The target is an ABM domain-containing protein from Methanosarcinaceae.

Target sequence: MTIRVVAKNQVKPEKVQEFMGLCKNLVEETLKEEGCIEYGVYQELENPEALTMLEEWKDESSLDEHLKSNHFREIFPLLSECLEKETEISICRKKL

Starting binder, a nanobody numbered sequentially along its chain: EVQLVESGGGLVQAGGSLRLSCVASGIPLSERYSAWYRQPPGNERDWVATIGRDGTDEADSVKGRFTVSRDNAKNTLYLQMNSLEPEDTATYYCWDYLGTIWGQGTLVTVSS

Here is the predicted structure of the unmutated complex.
């Protein structure tokens, strides 16, 4: 069964455009990874500073390889600086 | 409240060694990704070393000189830095996949 990751970000209002620009690069590189089934950024309709990463990985090893990738390591410091608070992350095994 | 508190920095001569510590509170350190980054004066943060489920990895510039490790009982991440060079001068930060925020860092100054 695949691994689903839901990462909810609260972005500083003045940094939303910067965050989205960095995410575009991260998404482009991440979709090239063999174990990546889905990787996208979703903005809440009523809270534009709330941006959620929805990811799906073939298995846990594929997620581990993503976290070791150069695009993750290089882009994360810049993304992390755009945040109002820590990301809420759920890592789930798909059951149904 | 999630906090990551770095310590162990200081002034050291080139060729010397330091051991940095990062104590996490509010969450257990992630088994998937805990890392050290550094920010040289006037520059952006750069990745230094990572410890994950299947081992460690280090940036090319520190490979063979720096070793990352973790003590789960103490919820603490370590960076052993050997053969320090002036180019290693930076503020060192830890980062954890579940923590996802930066602490204040610990300054390392390597003199020639």
């Amino acid at each position: 069964m695949t691994i689903r990751v839901v990462a909810k970000n609260q972005v500083k209002p003045e940094k939303v455009q910067e965050f989205m620009g960095l995410c575009k690069n991260l998404v482009e590189e991440t979709l090239k990874e063999e174990g990546c089934i889905e990787y996208g950024v979703y903005q809440e309709l009523e809270n534009p500073e709330a941006l959620t990463m929805l990811e799906e990985w073939k298995d846990e090893s594929s997620l581990d390889e993503h976290l070791k990738s150069n695009h993750f390591r290089e882009i994360f410091p810049l993304l992390s600086e755009c945040l109002e608070k820590e990301t809420e992350i759920s890592i789930c095994r798909k059951k149904l | 409240e999630v906090q990551l508190v770095e310590s162990g920095g200081g002034l050291v001569q080139a060729g010397g060694s330091l051991r940095l510590s990062c104590v996490a509170s509010g969450i257990p350190l992630s088994e998937r990704y805990s890392a050290w980054y550094r920010q040289p004066p006037g520059n952006e943060r750069d990745w230094v070393a990572t410890i994950g489920r299947d081992g460690t990895d280090e940036a090319d510039s520190v490979k063979g000189r720096f070793t990352v490790s973790r003590d789960n009982a103490k919820n603490t991440l370590y960076l052993q830095m050997n053969s320090l060079e002036p180019e290693d001068t930076a503020t060192y930060y830890c980062w954890d996949y579940l923590g996802t925020i930066w602490g204040q860092g610990t300054l390392v100054t390597v003199s020639s």

Every structure here, and every gain, loss or lack of change in binding, is computed rather than measured.

In the first round, applying D54G and Y97Q to the binder is predicted to make binding fall sharply. Y97, in CDR3, packs against a hydrophobic patch formed by the target's L67, F72 and I89, whereas the polar glutamine only grazes that region. In CDR2, D54 sits near the target's like-charged E65 but forms a salt bridge with its K68, which glycine gives up. The binder's T100 also loses a hydrogen bond to the backbone of target T87. Either mutation could be responsible, and neither is kept.

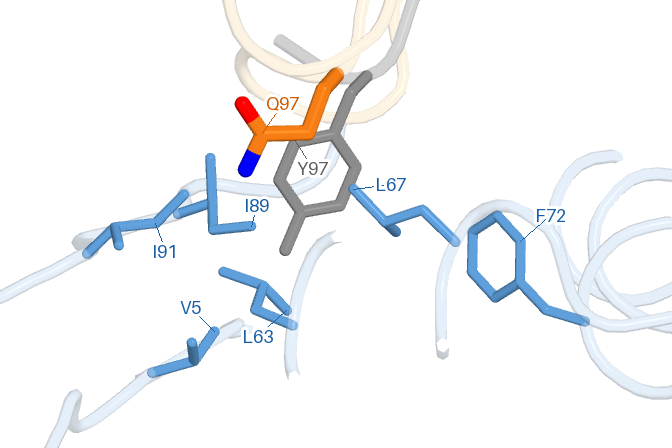
Y97Q near target L67, F72 and I89, with the old side chain in gray, the new one in orange and target residues in blue. Each close-up shows one of several predicted models, with close polar atoms joined by dashes; some don't hold up in repeat predictions, and the text doesn't count them.

For Y33F with Y97S, again made on the starting design, predicted binding is much lower. Y33, in CDR1, rests on the target's L67, F72 and R73; without the hydroxyl, the ring contacts D64, L67 and K68 instead. Serine at 97 is too short to cover the hydrophobic patch, and the binder's T100 loses its hold on target T87. The cost of the modest change at 33 cannot be separated from that of removing a whole ring at 97.

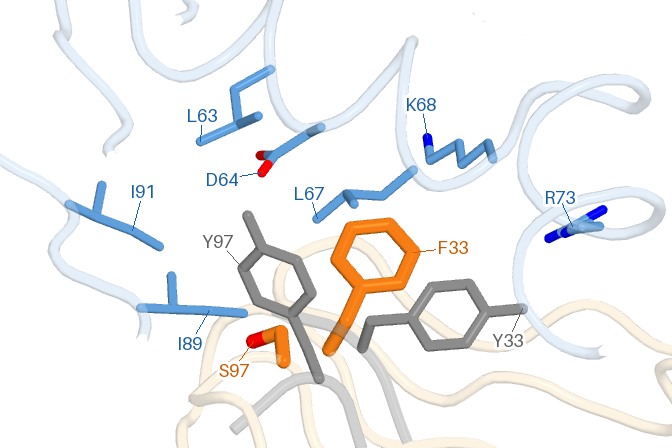
Y33F and Y97S beside target D64, L67, K68, R73 and I89.

With Y33K and D54Y, modelled binding comes out far weaker than for the best design so far, still the starting one. No reliable bound structure emerges, so the new contacts are unknown. Lysine would bring a positive charge close to the target's K68 and R73, while tyrosine at 54 cannot form the salt bridge to K68. Both are plausible liabilities.

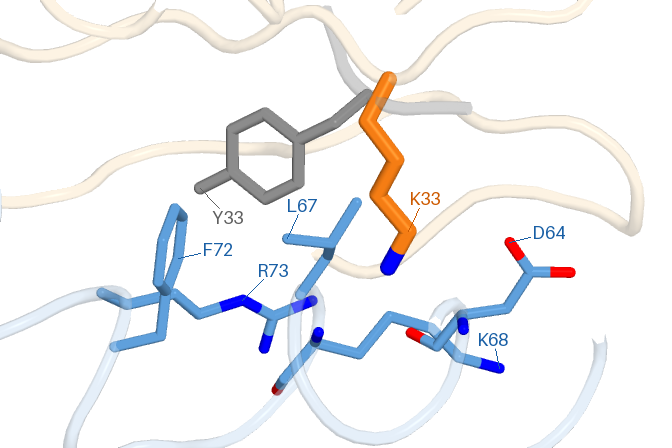
Y33K, with the variant laid onto the earlier design's pose, near target L67, K68, F72 and R73.

If G99A is applied, binding is expected to stay about flat. This CDR3 position only brushes the target's E86, with or without the added methyl group. Nearby, the binder's T100 gains a hydrogen bond to target T87 and its I101 reaches target L83 and K85, yet these contacts bring no clear benefit. Glycine stays.

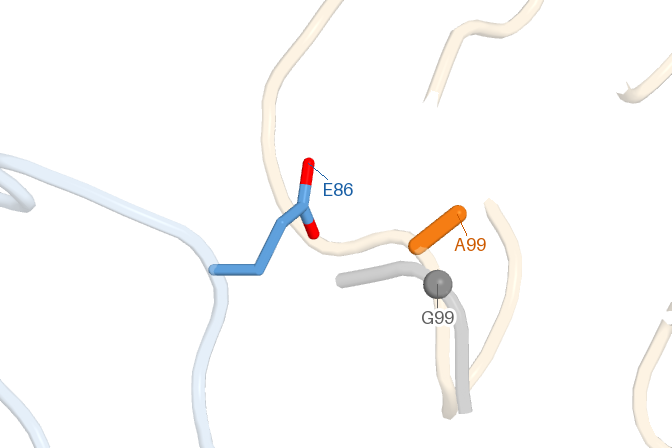
G99A next to target E86.

For Y97S with T100S, predicted binding is lower. Serine at 97 again makes only glancing contact with the hydrophobic patch. T100, also in CDR3, packs on the target's T87 and hydrogen-bonds with that residue's backbone and with S80; serine in its place merely rests against I89. The binder's Y33 shifts from target F72 toward K68. Both mutated positions lose interactions, so the blame cannot be assigned to one, and the pair is dropped.

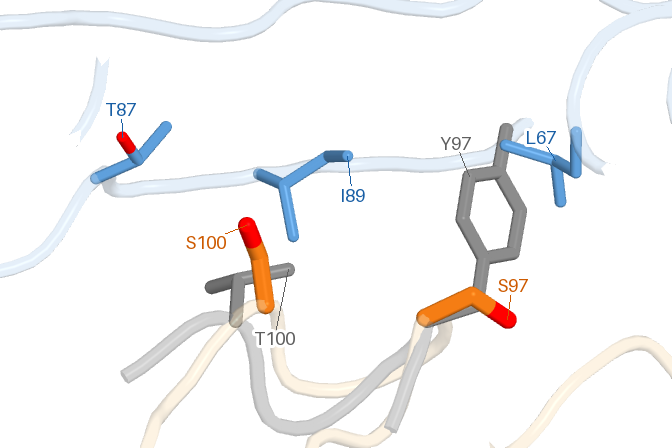
T100S and Y97S near target L67, T87 and I89, with the old binder laid onto the new pose.

With Y33R alone, computed binding comes out far weaker than for the best design so far, and the complex cannot be modelled with confidence. Tyrosine offers a neutral ring to the target's L67, F72 and R73, whereas arginine would place a long, positively charged side chain between R73 and K68. Charge repulsion is a reasonable inference, and it would fit the earlier lysine variant too.

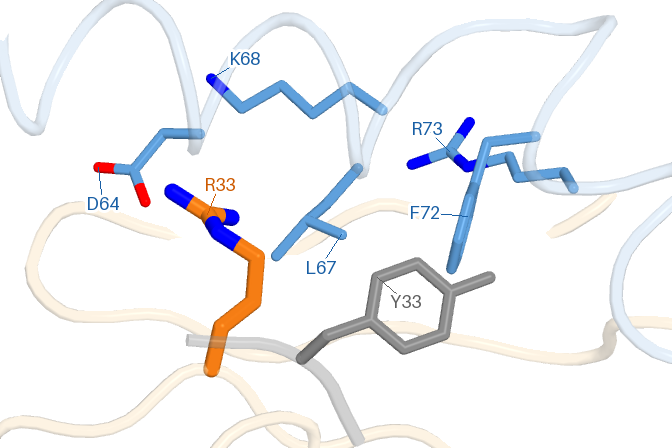
Y33R among target D64, L67, K68, F72 and R73.

If D54S and Y97K are applied, binding is predicted to drop steeply, again with no dependable bound structure. Serine removes the charge that pairs with the target's K68, and lysine would put a charge against its L67, F72 and I89. Burying a charge among hydrophobic side chains is usually costly, though this pair does not isolate that effect.

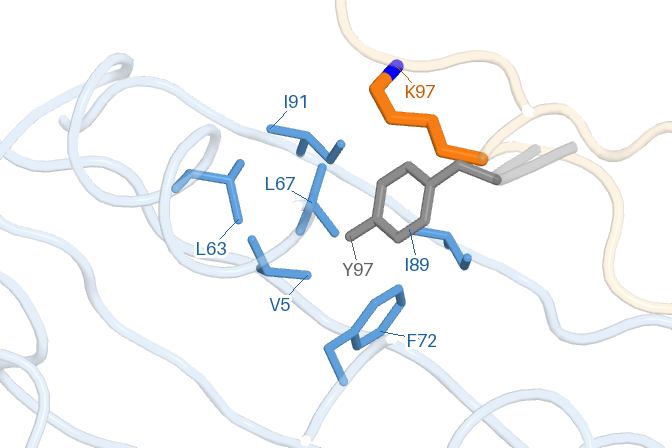
Y97K facing target L67, F72, I89 and I91.

For G99S, predicted binding is essentially steady. Like glycine and alanine, serine makes only marginal contact with the target's E86. The position appears to tolerate small side chains without gaining from them, and the starting design remains the best design so far.

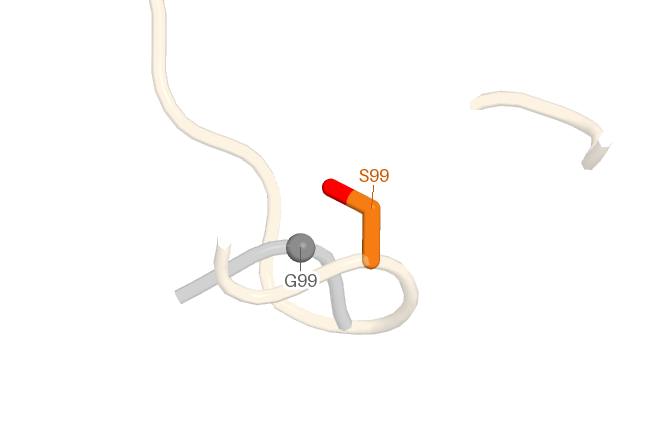
G99S, with no target residue close enough to be drawn.

With R32L and W95Y, modelled binding comes out weaker than for the best design so far. R32, in CDR1, does two jobs: it packs on the target's L63 and L67, and its charged tip forms salt bridges with E60 and D64 on the same helix. Leucine loses the salt bridges and keeps only light contact. In CDR3, W95 spans the target's F72 and F76, while the smaller tyrosine packs only on F76. Either loss could matter, and neither mutation is retained.

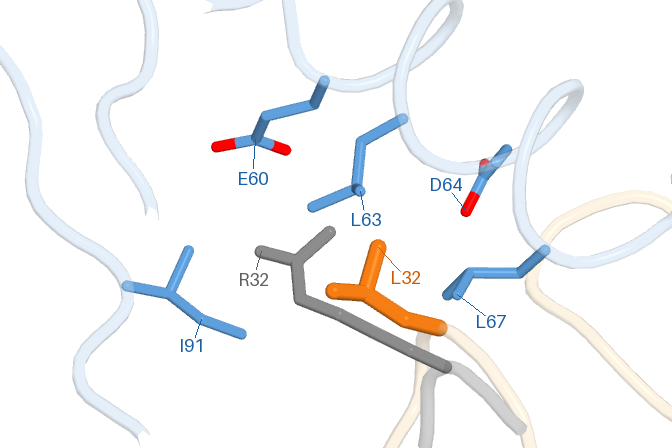
R32L beside target E60, L63, D64, L67 and I91.

If R32Y and Y97S are applied, binding is expected to go down a long way. Tyrosine at 32 packs on the target's E60, L63 and I91 but has no positive charge to offer the acidic residues. Serine at 97 keeps just a trace of contact with target I89, and the salt bridge from binder D54 to target K68 disappears. A new ring at 32 evidently does not make up for these combined losses.

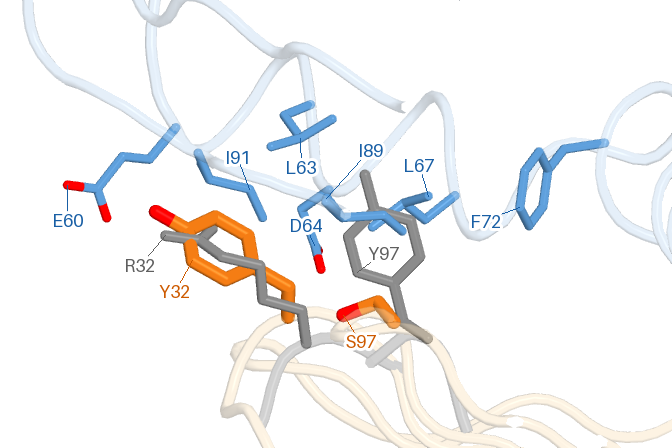
R32Y and Y97S near target E60, L63, D64, L67 and I89.

For R32K alone, predicted binding is lower. Lysine preserves the salt bridges to the target's E60 and D64 and the packing on L63 and L67, and even reaches I91. Elsewhere, the binder's D57 stops packing on target R73. These contacts do not readily explain the decline. Arginine's broad, flat guanidinium group may engage the acidic pair better than lysine's compact amine, and arginine is kept.

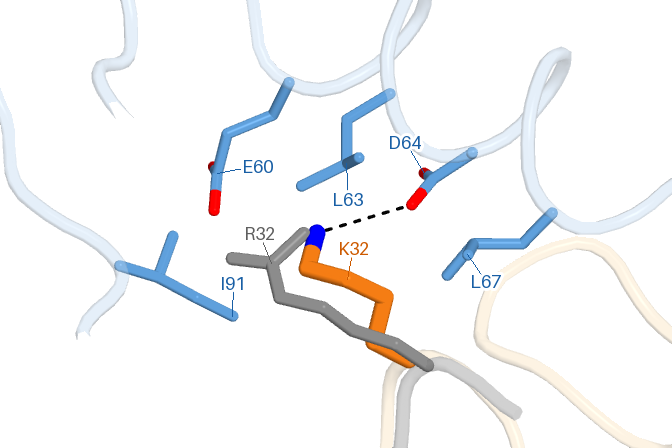
R32K with target E60, L63, D64, L67 and I91.

With Y97P alone, computed binding comes out far weaker than for the best design so far. Proline leaves the target's L67 and F72 and scarcely reaches I89, and a new contact between binder E44 and target L78 does not compensate. This isolates position 97 as important, although proline may distort the loop as well as remove the aromatic packing.

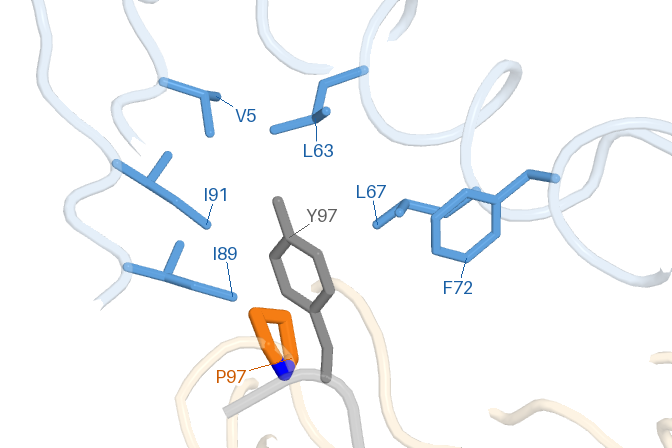
Y97P near target L67, F72 and I89.

If T100N is applied, binding is predicted to go up. Threonine leans on the target's T87, while asparagine turns to a nearby helix, packing on F76 and S80 and hydrogen-bonding to the F76 backbone. The backbone of binder G99 now bonds to that of target T87, and binder Y33 gains a hydrogen bond to target R73. Some packing by the binder's Y37, D57 and I101 is lost. The amide probably helps by anchoring CDR3 to the helix while the loop's backbone takes over at T87. This variant becomes the best design so far.

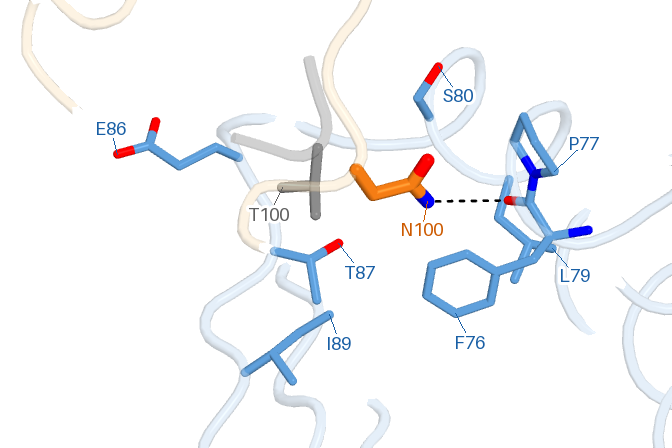
T100N among target F76, P77, S80 and T87.

For Y33A with L98E, added on top of T100N, predicted binding is higher. Y33 packs on the target's L67 and F72 and hydrogen-bonds to R73 and the L67 backbone, whereas alanine makes no lasting contact. In CDR3, L98 only skims target T87 and I89, and glutamate likewise skims I89. The binder's I101 regains its packing on target E86, but the contacts do not account well for the improvement, and neither mutation can be credited alone. Since the ring at 33 is dispensable here, the Y33R result more likely reflects what arginine adds than what tyrosine provides. Both mutations are carried forward.

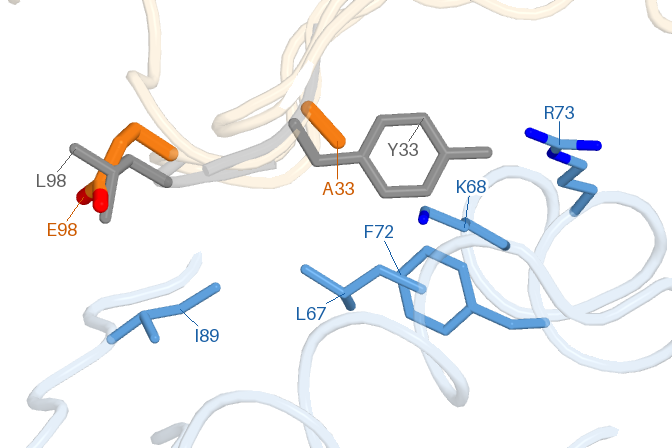
Y33A and L98E near target L67, F72, R73 and I89.

With Y97I, modelled binding comes out far weaker than for the best design so far, and no trustworthy complex is obtained. In this background Y97 packs on the target's F76 as well as L67, F72 and I89. Isoleucine is hydrophobic but shorter and branched near the backbone, which suggests that the patch needs the reach and flat face of a ring. Tyrosine stays.

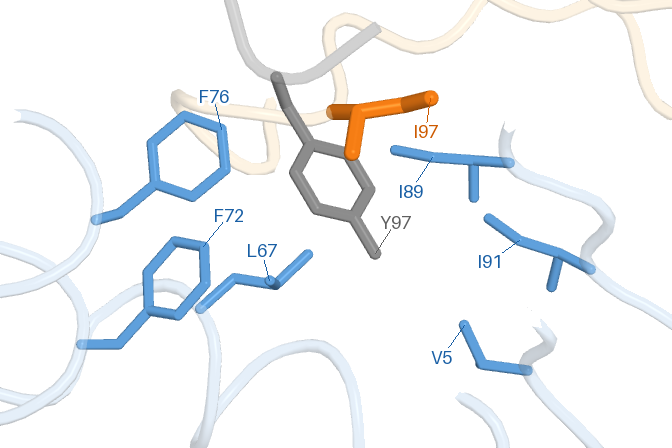
Y97I facing target L67, F72, F76 and I89.

If R32T is applied, binding is expected to fall heavily. Arginine forms salt bridges with the target's E60 and D64 and packs on L63, L67 and I91, while the short, neutral threonine retains only I91. The binder's R53 also loses its packing on target E60. Together with the lysine result, this suggests that length, charge and the shape of the charged group all count at 32. The mutation is discarded.

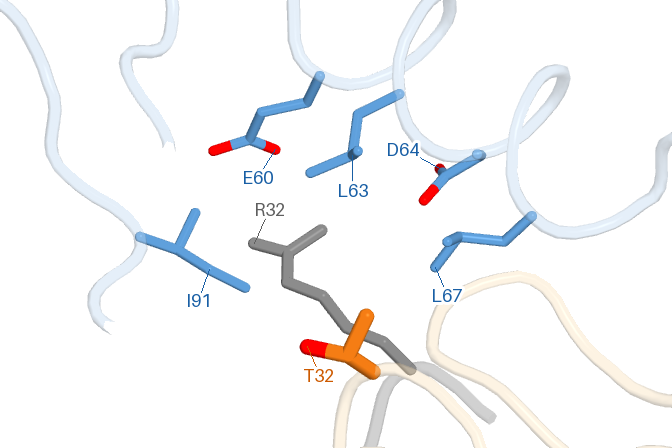
R32T beside target E60, L63, D64, L67 and I91.

The best design overall carries Y33A, L98E and T100N. It is predicted to bind far better than the starting design, with a confidently modelled interface.

Final sequence: EVQLVESGGGLVQAGGSLRLSCVASGIPLSERASAWYRQPPGNERDWVATIGRDGTDEADSVKGRFTVSRDNAKNTLYLQMNSLEPEDTATYYCWDYEGNIWGQGTLVTVSS

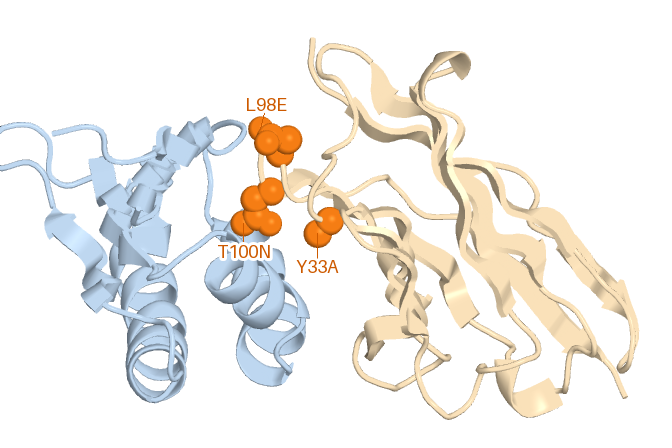
The whole final complex, with the target in pale blue, the binder in pale orange and the side chains that differ from the start as orange spheres.

Against this target, the predictions favor a large aromatic side chain, here tyrosine, at binder position 97 to cover the target's L67, F72, F76 and I89. They favor arginine at 32, which pairs with target E60 and D64 while packing on the adjacent hydrophobic residues. At 100 they favor asparagine, which bonds to the backbone of target F76. Position 99 accepts glycine, alanine or serine in the starting background, and alanine at 33 with glutamate at 98 is favored as a pair.

In the final model, the binder's W95 packs on target F72, F76 and P77, and its R53, D54 and D57 form salt bridges with the target's E60 and D64, K68, and R73, respectively. Framework residues Y37, W47 and W102 add contacts around target R73 and P77. These are sensible to preserve, although none is tested alone. The predictions argue against replacing R32, even with lysine, against small, aliphatic or charged residues at 97, and against a positive charge at 33 beside the target's K68 and R73.